The target was a Bacillaceae protein containing a putative pyridoxamine 5'-phosphate oxidase domain, and the sequence used may cover only one domain.

Target: MADSEILPPAVATFLNGEQLEEKQHEAMHFLTVDDNGFPYKAMVSVGEVLAYSKDRIRIALWSGTQTDNNAMRSKKAVLLLVTCETAFDIQLMLEPIGRQEGLTLYEGRVLRVKADQAPYAKLESAVRFTLKDPDASLAHWRHKLELLKN

Starting binder, an 80-residue minibinder: MTFREALKEFIEFKKEAGEVDSFMGNTPEFAELLKRLVELYKEEGLTEEELKEILSKVDDEEGSDFVFNFVLLQVEEENQ

Structure prediction before any mutation:
């Protein structure tokens, strides 16, 4: 198994479904290909993305969204995230593994990881946000992660 | 509350959040609005044709397409 087909430890730790309070402010980008061949972006959080194993990521998407339609059609996506001052691009081959509570659950096999750092600069963060009601959102996120673990 | 009233709330929420695929759509409020739409669709005994007619009056093609697909997918799964 090539090293680029395995999640870096920093990524696996960020996406491990733990310490959500500390991770609650970081947005990730989930890119799919639309009907016309253009990249289509959804922003996602640690509440719907889980590193299931060293080479598998699971994600929950609302059924019937454009992102879900793209993922179902093409089976391909790229997850973009920043952690440990490094930008990661993770290419995924997707398989739907179920639908529960209006969510389509996918398992993505890692095809390639690209790690990017500037030699003269440090990445400080991804896009950041503040939850209006952290307790409610974190409870919802924990529930979605439980759906992905089963 | 009626399906039409819940739909109005969903569309107003969507205007504040932008596209359904934004991460703002992954909030507990968004999840509750979707659950309510499905519940009211079933409680009022709406047909697929009636749903199309209601949604045809929404000036938000993305929002109406999403609600149509989401509601019907949920009903289909519950019938299995």
């Amino acid at each position: 198994m090539a090293d680029s087909e395995i999640l870096p430890p920093a990524v696996a730790t960020f996406l491990n479904g733990e310490q959500l309070e500390e991770k609650q402010h970081e947005a990730m980008h989930f890119l799919t290909v639309d009907d016309n061949g253009f990249p289509y972006k959804a922003m996602v959080s640690v509440g719907e993305v889980l590193a299931y194993s060293k080479d598998r990521i699971r994600i929950a998407l609302w059924s019937g969204t454009q992102t879900d339609n793209n993922a179902m059609r093409s089976k391909k996506a790229v997850l973009l995230l920043v952690t440990c001052e490094t930008a990661f691009d993770i290419q995924l081959m997707l398989e739907p593994i179920g639908r529960q509570e209006g969510l389509t659950l996918y398992e993505g096999r890692v095809l390639r990881v690209k790690a990017d750092q500037a030699p003269y600069a440090k990445l400080e963060s991804a896009v950041r946000f503040t939850l209006k009601d952290p307790d409610a959102s974190l409870a919802h996120w924990r529930h979605k992660l439980e759906l992905l673990k089963n | 509350m009626t399906f039409r009233e819940a739909l109005k709330e969903f569309i107003e929420f969507k205007k504040e959040a932008g596209e359904v695929d934004s991460f703002m759509g992954n909030t507990p409020e968004f999840a509750e609005l979707l659950k309510r739409l499905v519940e009211l669709y079933k409680e009022e005994g709406l047909t697929e044709e009636e749903l199309k007619e209601i949604l045809s009056k929404v000036d938000d093609e993305e929002g109406s397409d999403f609600v149509f697909n989401f509601v019907l997918l949920q009903v289909e799964e519950e019938n299995q």

The target site combined strand residues (including Tyr40, Met43 and Trp62), the Ser63–Thr67 stretch and a helix bearing Ala136 and His140. The binder met it with a loop and its second and fourth helices. All structures and binding changes were computed, and none was confirmed by measurement. Each variant was compared with its parent, the best design up to that point.

D21L with F66E made predicted binding much weaker, and no reliable pose emerged. Binder Asp21 had hydrogen-bonded to target Tyr40, Thr65, Thr67 and the Gln66–Thr67 backbone, which a leucine side chain cannot do. Glu66 put a charge where phenylalanine had lain against target Gly64 and Thr65.

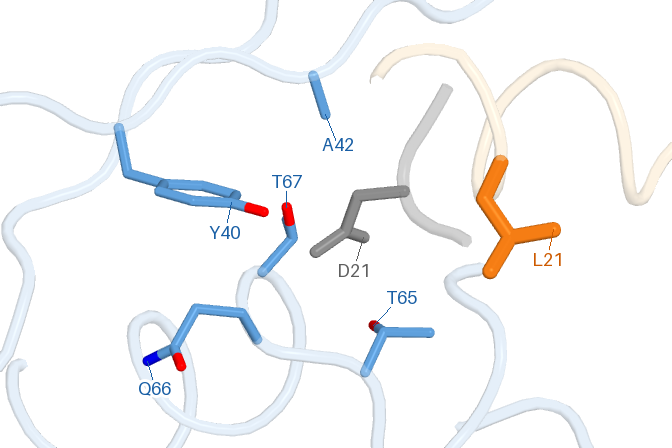
D21L near target Tyr40 and Thr65–Thr67, with the old side chain gray, the new one orange and target residues blue. These views use one predicted model apiece and draw its polar contacts as dashes; the text goes by what most predictions agree on, which may be fewer bonds.

With P28V and L73A, predicted affinity fell sharply and the binder's placement became uncertain. Binder Pro28, in helix 2, had rested on target Ala136 and Ser137, while Leu73 in helix 4 only grazed the target. Losing proline's rigid ring may have mattered.

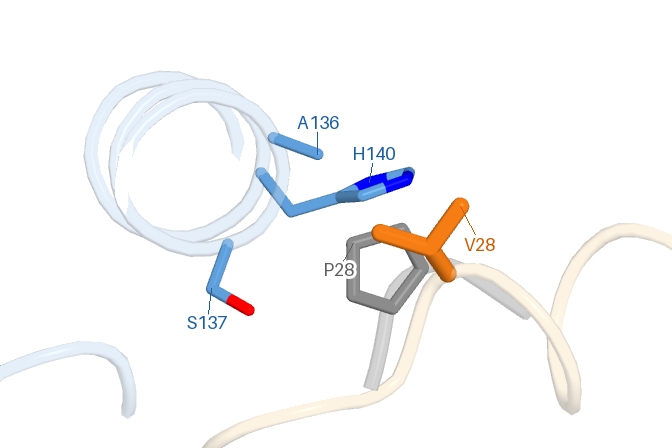
P28V beside target Ala136, Ser137 and His140.

The F23R, A31V variant was expected to be a weaker binder. The binder's Phe23 had packed against target Met43 and Phe129, whereas arginine only brushed Met43, probably a poor match for these nonpolar groups. Val31 kept alanine's contact with target Trp62 and added His140, but binder Asp21 lost its hydrogen bond to Tyr40.

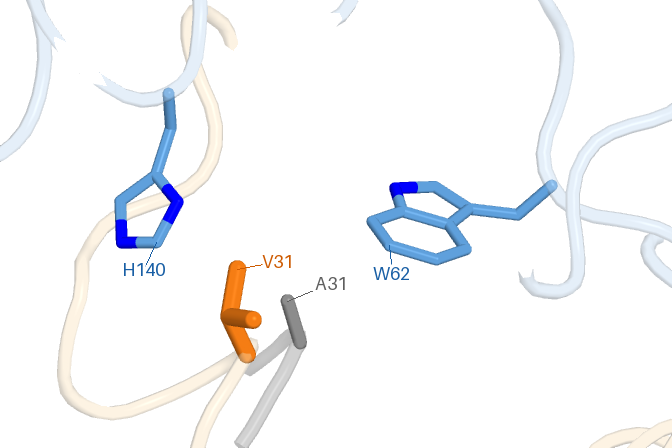
A31V with target Trp62 and His140.

Combining S22L, L34V and E62Y caused the modelled interface to deteriorate severely, leaving no dependable pose. Of the three binder residues, only Leu34 had made firm contact, with target Trp62. The shorter valine may not have reached that ring.

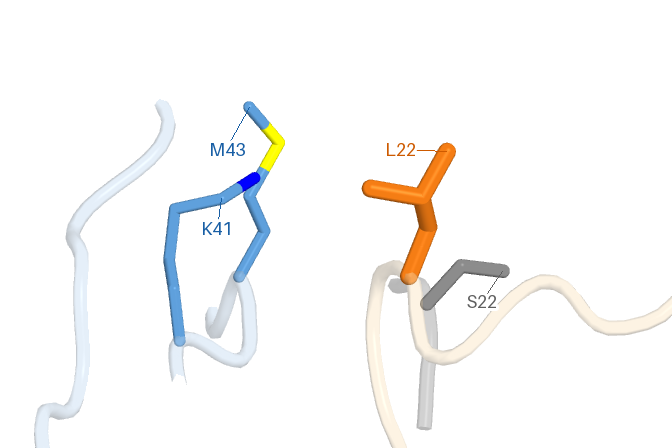
S22L near target Lys41 and Met43.

Predicted binding was weaker for F23A, T27A and E77A together, again without a trustworthy pose. The alanines removed the binder ring that met target Met43 and Phe129, a threonine that skimmed His140, and the glutamate that formed a salt bridge with Arg99. Their separate costs were unresolved.

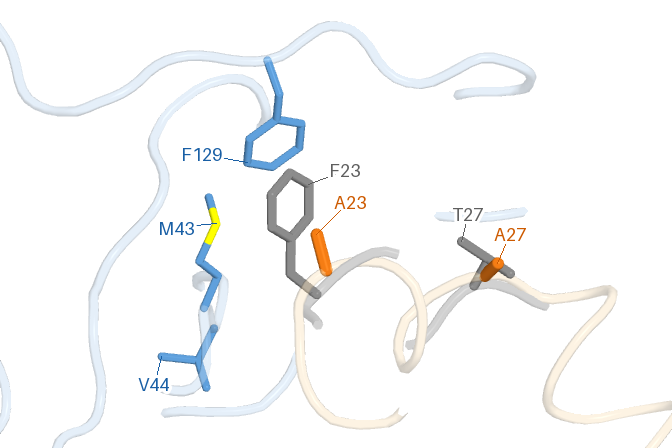
F23A and T27A, shown with target Met43, Val44 and Phe129.

F70H with V71I raised predicted affinity, and this variant became the parent. In binder helix 4, Phe70 had packed on target Trp62 and Gly102. Histidine kept the Gly102 contact and hydrogen-bonded to the Ser63 backbone, suggesting that a polar ring suited this spot. Position 71 made no lasting contact either way. Binder Phe66, Asn69 and Leu73 gained packing on target Trp62, Gly64 and Ser63 respectively, while binder Glu19 and Gln74 lost hydrogen bonds.

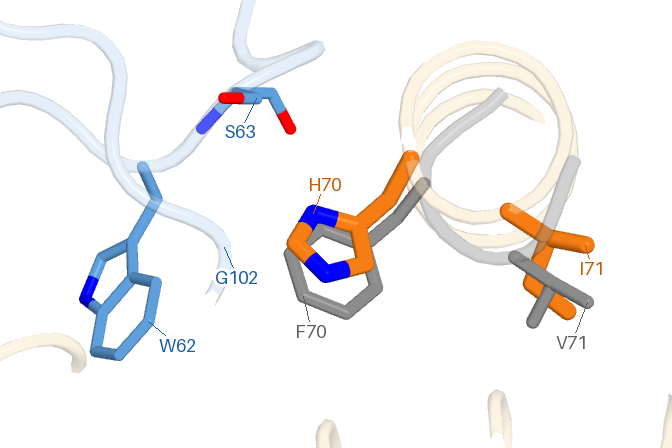
F70H and V71I, with target Trp62, Ser63 and Gly102.

P28N and F66N gave a much weaker predicted binder that could not be placed with confidence. Binder Pro28 had contacted target Ala136, Ser137 and His140, and Phe66 had covered Trp62, Gly64 and Thr65. Polar asparagine probably replaced neither ring's packing.

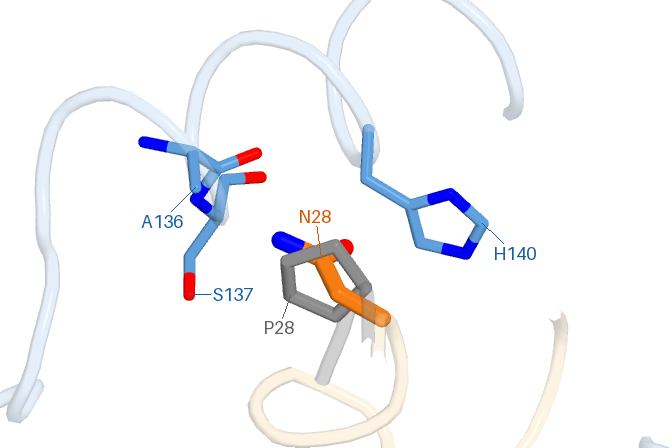
P28N next to target Ala136, Ser137 and His140.

For F23I, L34F and L73M, predicted affinity dropped steeply and the pose was unresolved. The original binder residues had packed on target Met43 and Phe129, on Trp62, and on Ser63, respectively. All three replacements were hydrophobic, so shape apparently mattered as well.

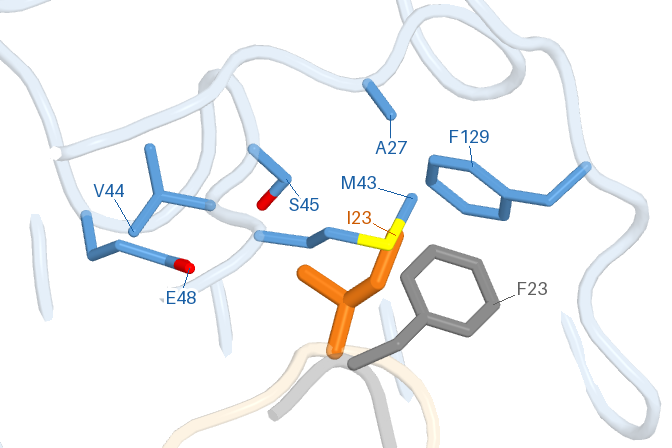
F23I among target Met43, Val44, Glu48 and Phe129.

F66Y plus L73I made predicted binding far weaker. Binder Tyr66 still lay on target Gly64 and Thr65 but no longer on Trp62, and binder Asn69 lost its contact with Gly64. Ile73 kept Ser63 and also reached Arg99. The added hydroxyl may have displaced the ring, although these modest changes did not fully explain so large a fall.

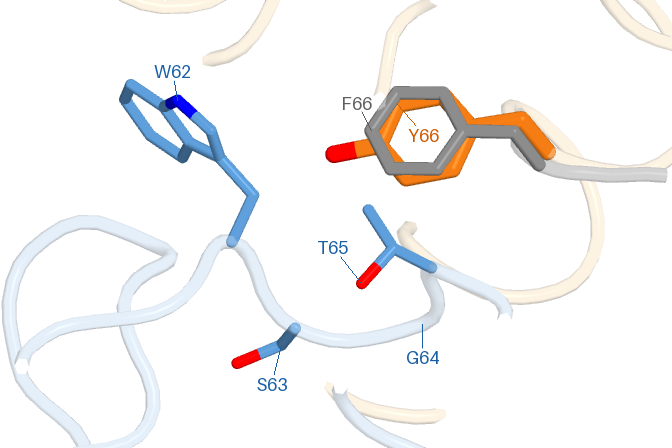
F66Y against target Trp62–Thr65.

With D21E and F23Y, the modelled interface improved, and both mutations were carried forward. Binder Glu21 retained hydrogen bonds to target Thr67 and the Gln66–Thr67 backbone, lost the one to Tyr40, and added packing on Ala42. Tyr23 left Phe129, packed on Met43, Val44, Glu48, Leu61 and Trp62, and hydrogen-bonded to the Trp62 backbone. Both loop residues also formed main-chain hydrogen bonds with Met43. The loop seemed better anchored, though neither mutation could be credited alone.

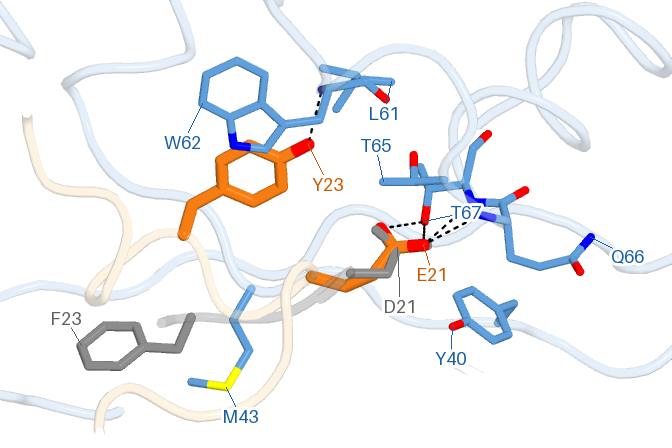
D21E and F23Y, with target Tyr40, Met43, Trp62 and Thr67.

Adding S22F and N26L lowered predicted affinity. In the binder loop, Phe22 packed on target Met43, which serine had hardly reached. Leu26, however, only grazed Trp62, where asparagine had packed. One contact was thus traded for another, with no clear reason for the decline.

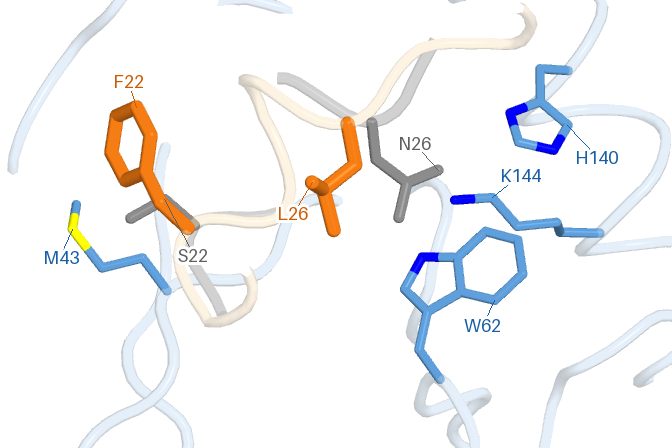
S22F and N26L near target Met43, Trp62 and His140.

Y23W, F30V and F66Y together were expected to bind far more weakly, and yielded no convincing pose. All three original binder rings had touched target Trp62. Tryptophan is bulkier than tyrosine and lacks its hydroxyl, while valine offers less surface than phenylalanine, so the fit around Trp62 was plausibly disrupted.

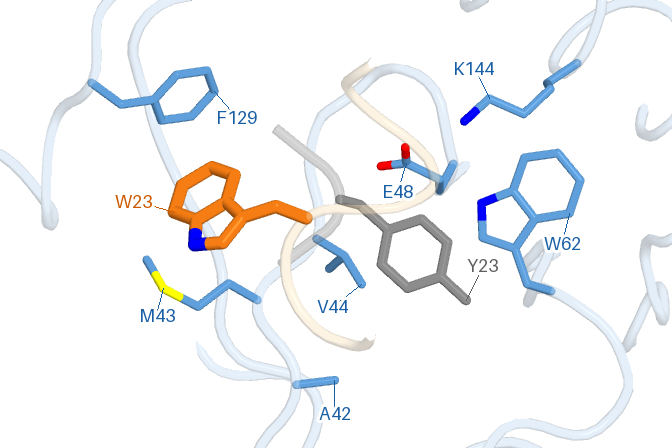
Y23W with target Met43, Val44, Glu48 and Trp62.

Predicted affinity fell with E21D and L73A. Binder Asp21 kept most of glutamate's contacts, including the main-chain bond to target Met43, and regained the Tyr40 hydrogen bond, though it stopped packing on Thr67. Ala73 made only glancing contact with target Ser63, where leucine had packed. Either shortening could have been responsible.

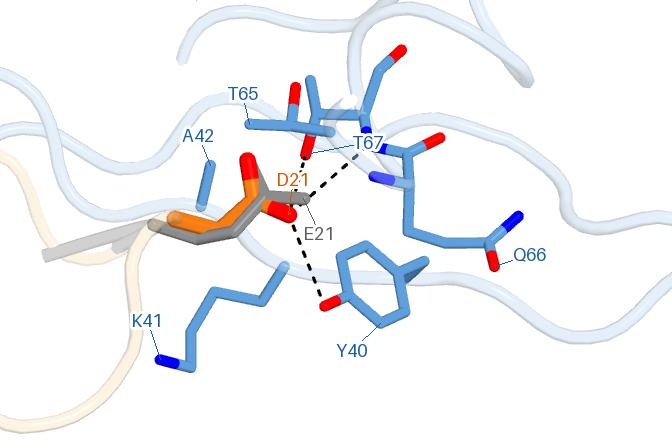
E21D beside target Tyr40, Ala42 and Thr65–Thr67.

The modelled interface deteriorated greatly under Y23N and F66Y, with no reliable placement. Asparagine lacks the ring and reach with which binder Tyr23 had spanned target Met43 to Trp62. Tyr66 again added a hydroxyl to the binder ring that had covered Trp62, Gly64 and Thr65.

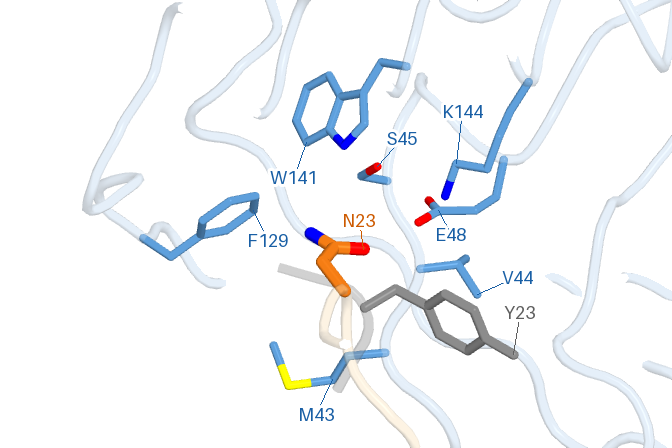
Y23N near target Met43, Val44 and Glu48.

E19S, S22F and N26L gave stronger predicted binding, and the variant became the parent. Binder Phe22 again packed on target Met43, Leu26 only skimmed Trp62 and His140, and Glu21 lost its packing on Thr65. Because S22F and N26L alone had lowered predicted affinity in the same parent, E19S made the difference in this combination. The contacts did not explain why, as neither residue at binder position 19 touched the target steadily.

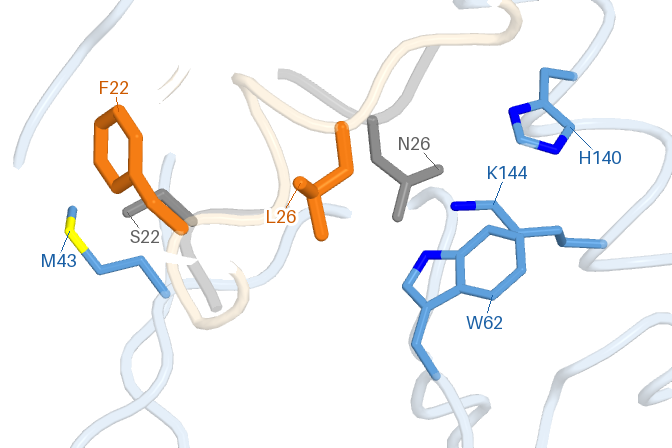
S22F and N26L near target Met43, Trp62 and His140.

D65E with F66M produced a weaker predicted binder. In helix 4, Met66 kept only target Thr65, giving up phenylalanine's contacts with Trp62 and Gly64. A flexible chain probably covered this surface less well than a flat ring. Binder Glu65 merely brushed Gly64 and Gln66, where aspartate had made no steady contact.

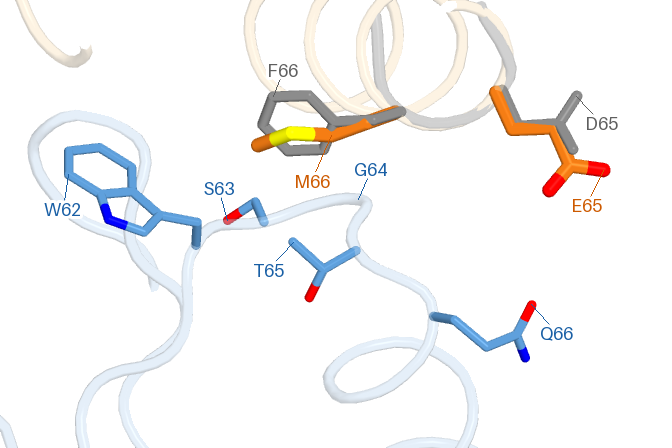
D65E and F66M, with target Trp62–Gln66.

The best design carried E19S, D21E, S22F, F23Y, N26L, F70H and V71I. Its interface was modelled with confidence, and its predicted binding was far stronger than that of the starting binder.

Final binder: MTFREALKEFIEFKKEAGSVEFYMGLTPEFAELLKRLVELYKEEGLTEEELKEILSKVDDEEGSDFVFNHILLQVEEENQ

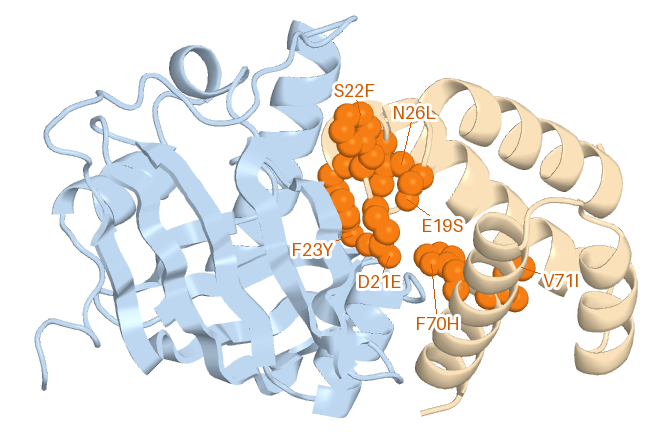
The final complex, with the target pale blue, the binder pale orange and side chains that differ from the start as orange spheres.

The predictions favored a binder that surrounded target Trp62 with Tyr23, Phe30, Ala31, Leu34 and Phe66, and paired its loop backbone with target Met43. They also favored polar groups able to reach the target's backbone: Glu21 at Gln66 and Thr67, Tyr23 at Trp62, and His70 at Ser63. Binder Phe22 and Met24 added hydrophobic contact with Met43, Pro28 rested on Ala136 and His140, and Leu73 lay against Ser63 and Arg99. Ser19 was preferred to glutamate alongside Phe22 and Leu26.

The predictions disfavored variants with leucine at binder position 21, a nonaromatic residue or tryptophan at 23, or any tested replacement of Pro28, Phe30, Leu34, Phe66 or Leu73. Those mutations always came with others, so the case for avoiding them was strongest where the pattern recurred, at positions 23, 66 and 73.